# Fitting a nanobody to a rhodanese homology domain

The target is a rhodanese homology domain from Clostridium. Its site is largely helical and mixes charged side chains with exposed hydrophobic ones.

Target sequence: MNSLTSDEMTIKADDLDKLIDKINLIDIREDYEYDEGHVKGAKNIPMNDLIQEPEEYLDINEKYYIICHSGRRSDFTCRILRDAGYNVVDVLYGTEGYPGDLEIE

Starting nanobody: QVQLVESGGGLVQPRGSLRLSCAASGFVSSIKFVSWYRQAPGKEREMVSTILINGNFTNYSDSVKGRFTISRDNAKNTVYLHMNSLKPEDTAVYYCNAYSDDVDPWGQGTQVTVSS

Predicted complex (target, then binder):
């Protein structure tokens, strides 16, 4: 994976497109927010579910990018997950900062 | 909609303690988590601690771990920051901030000064 982004704890949402096909992207917003539009390829795992049982969703040996609406939930979530030993990158500015089209499922 | 009022700041001696309060009013049911931030003169505002309102998750910056404790009293709609072992480097204006749906309200700030 690109060492510039793998060594940092954060990445800006507008830099995300360069990596979109190569990363595990998790959208921690509520399901209704995800359904209204999300970054292509993102898997929806709401914040409360993820922080309560991260082992049900995450492999400790994988790297994950965490996105929310504006970056507030993802900052909090990443700090918790890192303390539990997971390799996570906080996507700054969230889907609001994402320059591409959002996907509706 | 949601208003936040900080209190409890003041002048304190090194190694002393203070308790800051962040009282919320308005549509408080929309608040998901509350963070304390601080800003020293000439520095950027930095996260200090965050607490989830409906859960038992807390987080601290490395600079305050082991010295500060965040807690809440949901009956009073108030979040506290218990600051122990204070250092001159902790001198700053402390702000609370609430994450809610559309609006992330900030309080006005409360000054903490640790004498050197």
């Amino acid at each position: 994976m690109n060492s510039l982004t793998s060594d940092e704890m954060t990445i800006k949402a507008d830099d995300l497109d360069k990596l979109i096909d190569k990363i595990n992207l998790i959208d921690i917003r509520e399901d209704y927010e995800y359904d209204e539009g999300h970054v292509k390829g993102a898997k929806n795992i709401p914040m409360n579910d993820l922080i309560q049982e991260p082992e049900e969703y995450l492999d400790i040996n994988e790297k994950y990018y965490i996105i929310c609406h504006s970056g507030r939930r993802s900052d909090f979530t990443c700090r918790i997950l890192r303390d539990a030993g997971y390799n996570v990158v906080d996507v700054l500015y969230g889907t609001e900062g994402y320059p591409g089209d959002l996907e509706i499922e | 909609q949601v208003q936040l009022v900080e209190s409890g700041g003041g002048l304190v001696q090194p190694r002393g303690s203070l308790r800051l309060s962040c009282a919320a009013s308005g549509f408080v049911s929309s608040i998901k988590f509350v963070s304390w931030y601080r800003q020293a003169p000439g520095k950027e505002r930095e996260m200090v601690s965050t607490i989830l309102i409906n859960g038992n998750f807390t987080n601290y910056s490395d600079s305050v771990k082991g010295r500060f404790t965040i807690s809440r009293d949901n009956a009073k709609n108030t979040v506290y920051l218990h600051m122990n072992s204070l250092k001159p480097e902790d001198t700053a204006v402390y702000y609370c901030n609430a994450y809610s749906d559309d609006v992330d309200p900030w309080g006005q700030g409360t000054q903490v000064t640790v004498s050197s």

Residues are numbered sequentially along each chain, not by an antibody scheme. Every structure and outcome here comes from computation, and none from experiment.

At the start, the binder's CDR1 rests F33 against target R72 and R73, which CDR3 also engages. CDR2 covers target I51, Q52, F76, R79 and I80, while the framework reaches target R79 and D83. Each mutant is built on, and compared with, the best design so far, called the reference.

## 1. F33->L, D102->Y and D104->E

Problem: Do these mutations together improve predicted binding?

Solution: Yes, the prediction improves, and this mutant becomes the reference. Binder L33 leaves target R72, keeps R73 and adds hydrophobic M47 and F76. Where binder D102 had no steady partner, tyrosine lies against target Y32 and E33 and hydrogen-bonds to E36. Binder E104 retains the salt bridge to target R72 and adds a hydrogen bond to S70. No single mutation can take the credit.

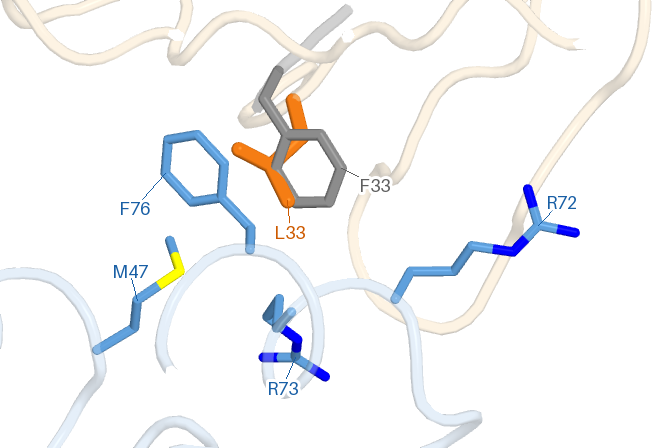
F33->L, with the old side chain gray, the new one orange, and target M47, R72, R73 and F76 blue. These views use one predicted model apiece and draw its polar contacts as dashes; the text follows the consensus of the predictions, so the two can differ.

## 2. Y99->D

Problem: Is Y99->D expected to keep, gain or lose binding?

Solution: It is expected to gain, and is carried forward. The CDR3 tyrosine hydrogen-bonded to target E33 and R73, whereas aspartate sits against R72 and R73 and forms a salt bridge with the latter. A negative charge plausibly suits this pair of arginines.

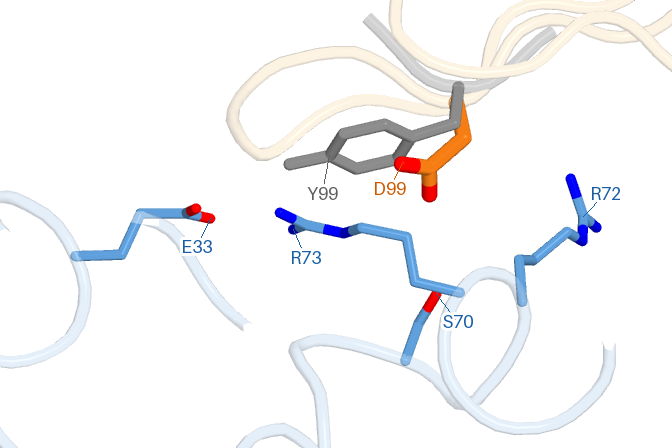
Y99->D beside target E33, S70, R72 and R73.

## 3. E104->L

Problem: Would E104->L strengthen the modelled grip?

Solution: No, the modelled grip weakens greatly, so the reference stands. This CDR3 glutamate made a hydrogen bond to target S70 and a salt bridge to R72. Leucine can make neither and only grazes R72, which probably explains the loss.

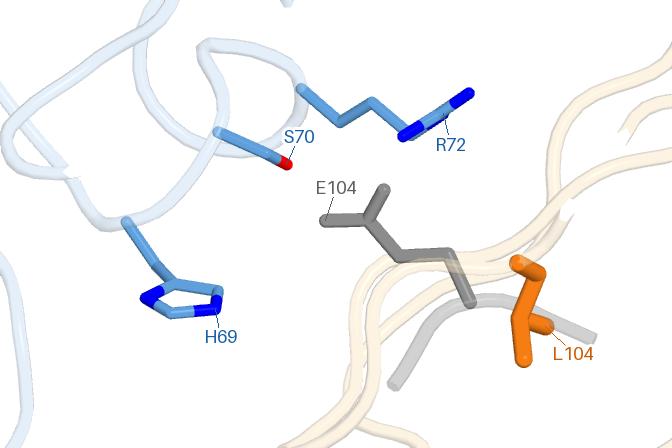
E104->L beside target H69, S70 and R72.

## 4. T50->W, N59->V and E104->L

Problem: Is weaker binding expected from this combination?

Solution: Yes, much weaker binding is predicted. In CDR2, W50 keeps target F76 and adds D75, while binder V59 keeps target F76 and R79 and adds I80. Binder L104 again gives up the bonds to target S70 and R72. Since E104->L alone is predicted to be very costly, we cannot judge its two companions.

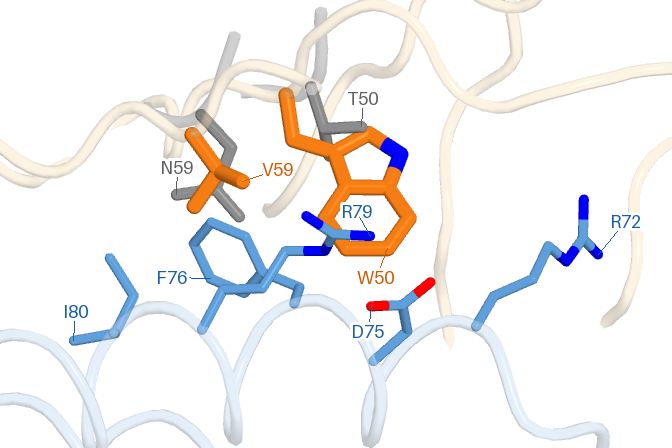
N59->V and T50->W with target R72, D75, F76, R79 and I80.

## 5. S100->T

Problem: Is the S100->T mutant predicted to be a poorer binder?

Solution: No, it is predicted to be better, and becomes the reference. Its own contacts hardly explain why: serine had no steady partner, and threonine only brushes target R73. Next door, however, binder D101 gains contact with target E33, plus a salt bridge and a backbone hydrogen bond to R73. The branched threonine may favor a different CDR3 shape.

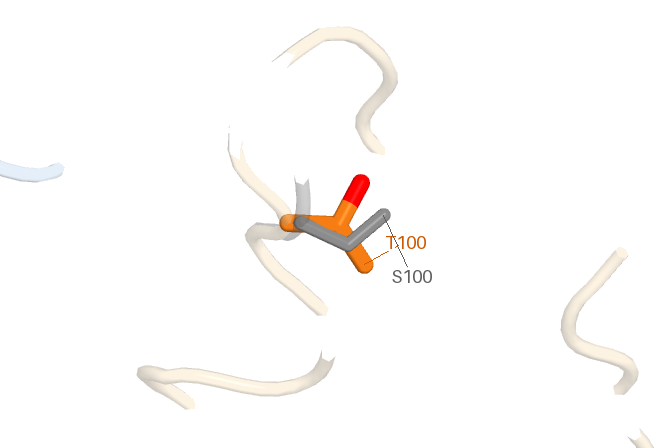
S100->T, with no target residue near enough to draw.

## 6. L52->G

Problem: Does L52->G outperform the reference in computed binding?

Solution: No, it is computed to underperform. This CDR2 leucine rested on target F76, which glycine, lacking a side chain, scarcely reaches. Lost hydrophobic contact is a likely cause, although binder D101 also loses its bonds to target R73.

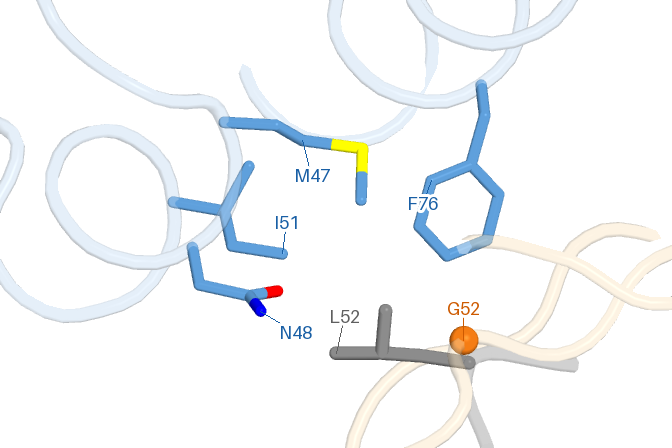
L52->G beside target M47, N48, I51 and F76.

## 7. T50->S, D101->L and Y102->N

Problem: Do these mutations make the modelled binder stick better?

Solution: No, modelled binding is far worse. Binder S50 still meets target F76, but L101 forfeits the aspartate's bonds to target Y32 and R73. Binder N102 loses the tyrosine's contacts with target E33 and E36 and hardly reaches H69. The stripped polar network of CDR3 is a reasonable suspect, though the three effects cannot be separated.

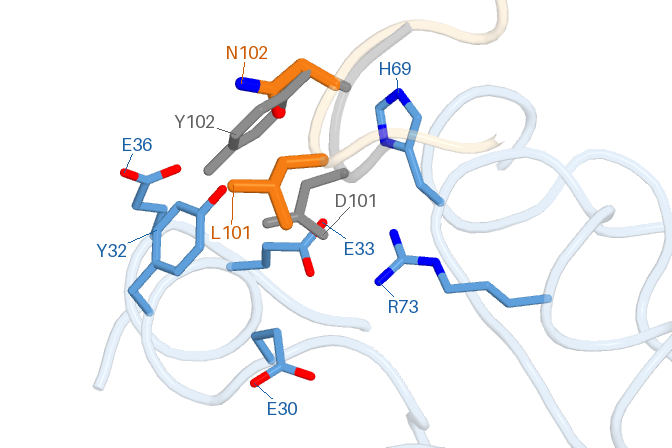
D101->L and Y102->N with target Y32, E33, E36, H69 and R73.

## 8. L33->V

Problem: Is L33->V expected to keep, gain or lose binding?

Solution: A large loss is expected. Valine preserves this CDR1 position's contacts with target M47 and F76 but drops R73. Being hydrophobic is apparently not enough, and leucine's extra reach may be needed to span all three.

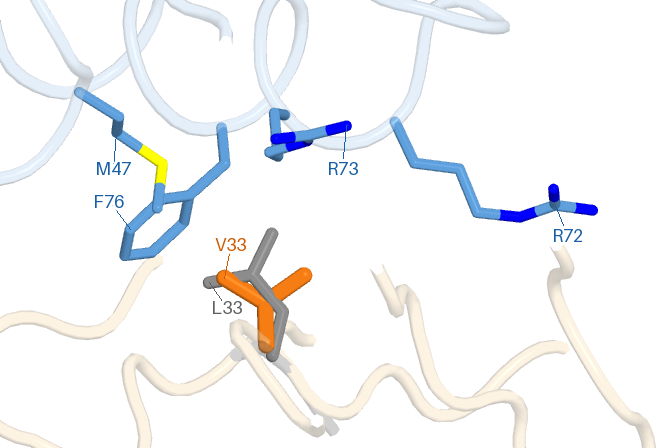
L33->V beside target M47, R72, R73 and F76.

## 9. Y102->D

Problem: Would Y102->D tighten the predicted hold on the target?

Solution: No, the predicted hold weakens. Restoring the original aspartate removes packing against target E33, the hydrogen bond to E36 and the backbone hydrogen bond to H69. A short, negative side chain seems poorly matched to two glutamates. This reversal isolates the tyrosine's contribution in the current reference.

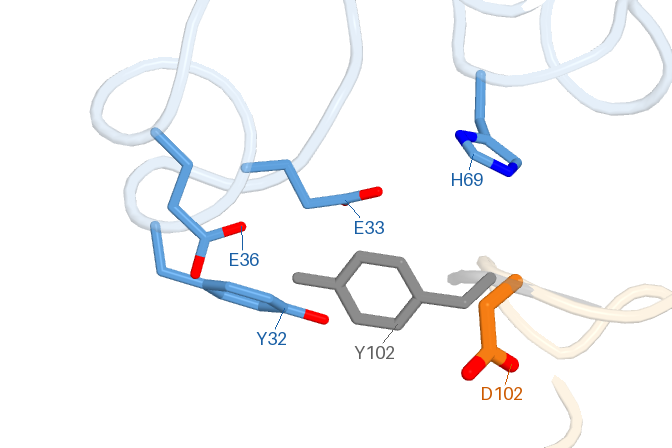
Y102->D beside target Y32, E33, E36 and H69.

## 10. K32->L, L52->T and T100->I

Problem: Would this mutant be expected to bind less well than the reference?

Solution: Yes, far weaker binding is predicted. Binder L32 and T52 keep their respective contacts with target E30 and F76, while I100 loses a marginal touch on target R73. Elsewhere, CDR3 loses hydrogen bonds to target E36 and S70. The damage may be partly indirect, and we cannot assign it to one mutation.

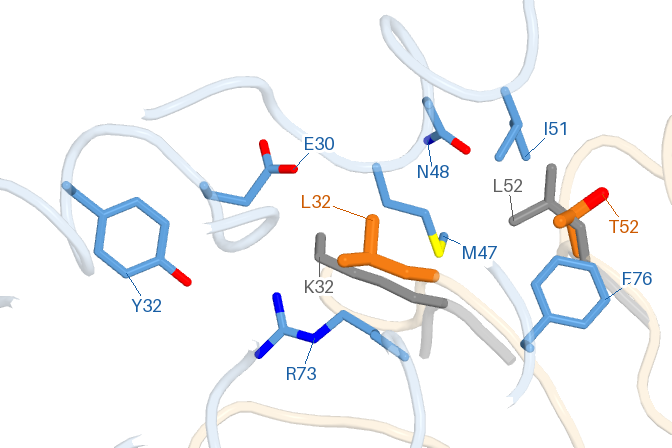
K32->L and L52->T with target residues including E30, R73 and F76.

## 11. K32->F

Problem: Does K32->F give a poorer predicted binder?

Solution: No, a roughly equivalent one is predicted, and the reference keeps lysine. In CDR1, phenylalanine maintains contact with target E30 and adds R73. Binder D101 loses its bonds to target R73 but also escapes the like charge of target E33, so the changes may offset each other.

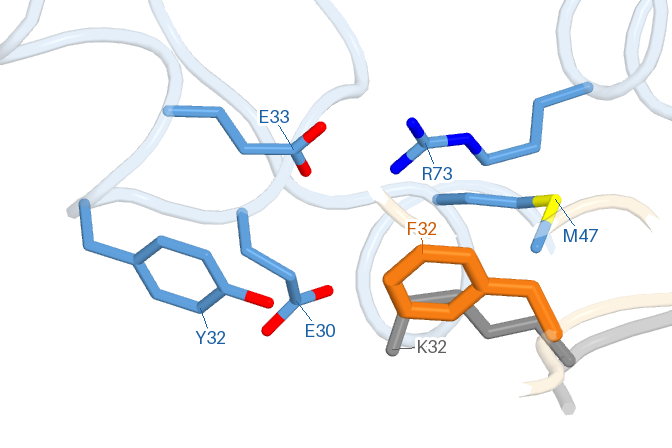
K32->F beside target E30, Y32, E33, M47 and R73.

## 12. L33->K

Problem: Is L33->K computed to outperform the reference?

Solution: No, it is computed to underperform badly. The mutant cannot be placed reliably on the target, so its contacts are unknown. Leucine lay against target M47, R73 and F76, and lysine would presumably put a positive charge between hydrophobic groups and an arginine.

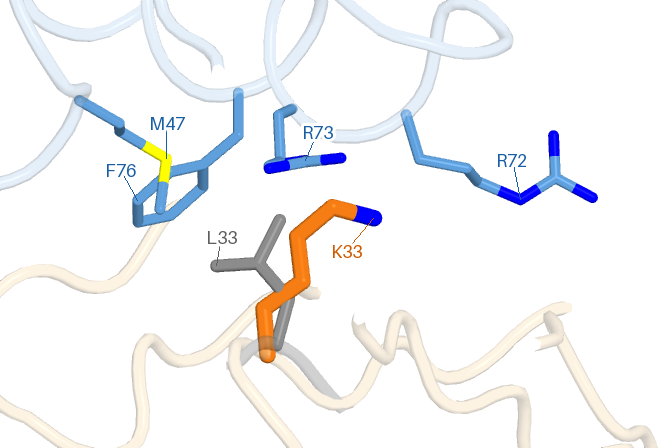
L33->K laid onto the reference pose, with target M47, R72, R73 and F76.

## 13. N59->Y, D101->P and Y102->V

Problem: Does this combination improve predicted binding?

Solution: No, the prediction is much worse. Binder Y59 adds target I80 to the position's contacts with F76 and R79. Binder P101 meets only target H69, abandoning Y32, E33 and R73, and binder V102 retains none of the tyrosine's contacts. As in mutant 7, disruption of CDR3 is a plausible cause, but no mutation is isolated.

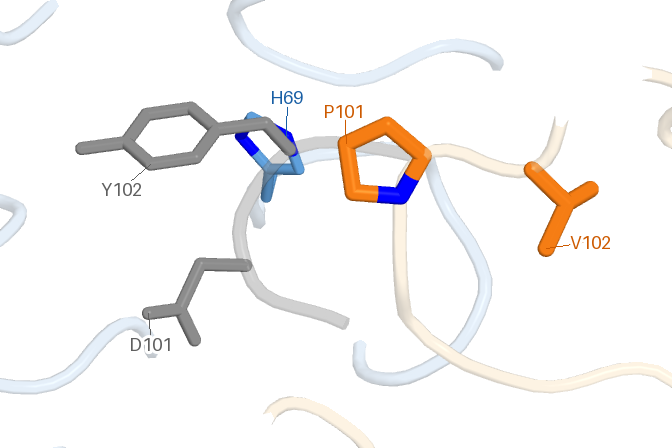
D101->P and Y102->V near target H69, with the old binder laid onto the new pose.

## 14. T50->L

Problem: Is T50->L expected to keep, gain or lose binding?

Solution: It is expected to lose heavily. The CDR2 threonine sat against target F76, and the mutant yields no trustworthy arrangement to inspect. Leucine's shape may fit poorly, but size alone is a doubtful explanation, since the larger tryptophan still contacts the target in mutant 4.

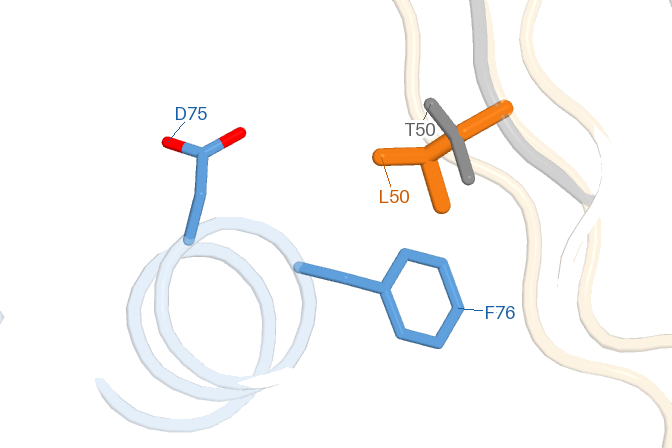
T50->L laid onto the reference pose, with target D75 and F76.

## 15. E104->H

Problem: Would E104->H strengthen the modelled grip?

Solution: No, the modelled grip weakens. In this reference, glutamate's steady contact is a hydrogen bond to target S70. Histidine lies against S70 and R72 without making that bond. Together with the leucine result, this suggests a preference for a negatively charged hydrogen-bond acceptor.

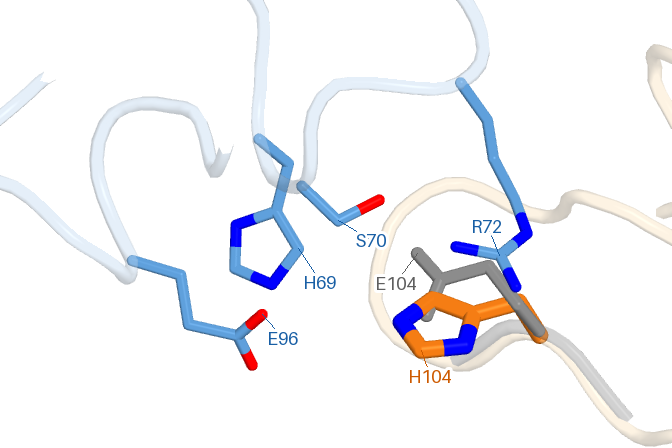
E104->H beside target H69, S70, R72 and E96.

## 16. Y102->N

Problem: Is weaker binding expected from Y102->N alone?

Solution: Yes, weaker binding is predicted. Asparagine keeps the backbone hydrogen bond to target H69 but loses E33 and E36. Because it is neutral, charge repulsion cannot be the whole story at this position. Tyrosine's long ring and terminal hydroxyl probably matter.

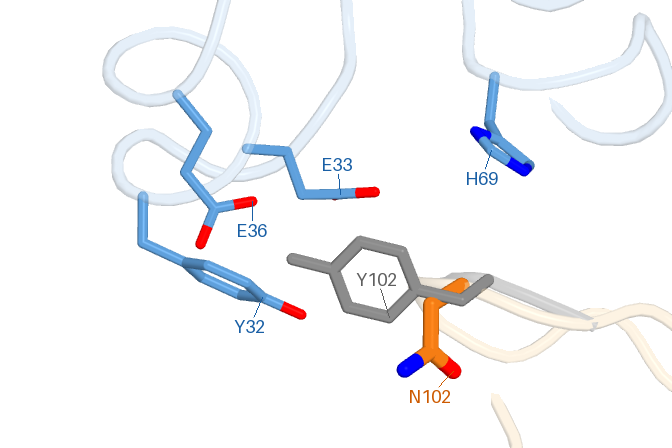
Y102->N beside target Y32, E33, E36 and H69.

## 17. L52->T

Problem: Is the L52->T mutant predicted to be a poorer binder?

Solution: Yes, a poorer binder is predicted. Threonine still touches target F76, but binder D101 loses its bonds to target R73, as it does with glycine at position 52. Both results suggest that leucine's larger nonpolar surface suits the aromatic ring and may help seat the binder.

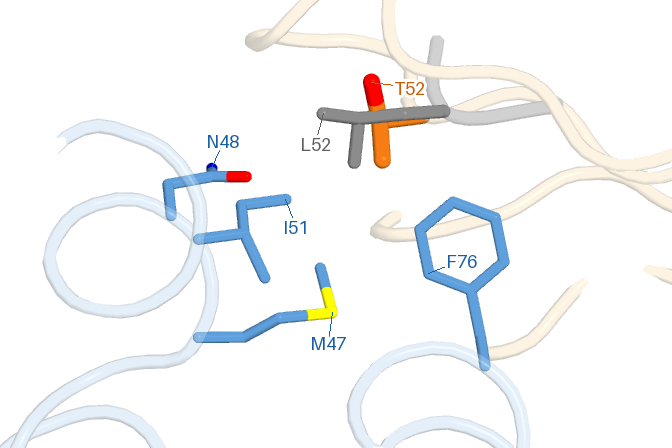
L52->T beside target M47, N48, I51 and F76.

## What this target wants

The best design is mutant 5, carrying F33->L, Y99->D, S100->T, D102->Y and D104->E. It is predicted to bind far better than the starting nanobody, with moderate confidence in the modelled interface.

Final sequence: QVQLVESGGGLVQPRGSLRLSCAASGFVSSIKLVSWYRQAPGKEREMVSTILINGNFTNYSDSVKGRFTISRDNAKNTVYLHMNSLKPEDTAVYYCNADTDYVEPWGQGTQVTVSS

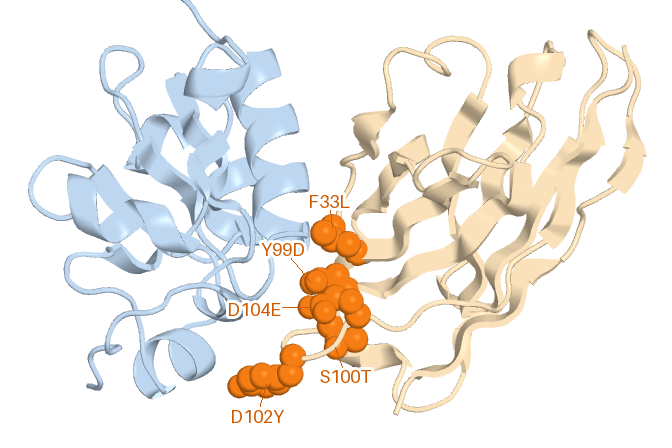
The final complex, with the target pale blue, the binder pale orange and side chains that differ from the start as orange spheres.

The predictions favor a hydrophobic patch around target F76, formed by binder L33, T50, L52, F57 and N59. Within it, they prefer leucine at 33 and 52, and threonine over leucine at 50. Binder F57 is never varied, so its role rests on contacts alone.

In CDR3, they favor acidic side chains near the target's arginines and neighboring polar groups: D99 pairs with target R73, D101 with target Y32 and R73, and E104 with target S70. The case for binder D101 is less certain, since it changes only alongside other residues. They also favor tyrosine at 102 to reach target E33 and E36, and threonine at 100, perhaps to shape the loop.

Binder position 32 tolerates either lysine or phenylalanine. The predictions argue against a shorter or positive side chain at 33, smaller residues at 52 or 102, and giving up the carboxylate at 104.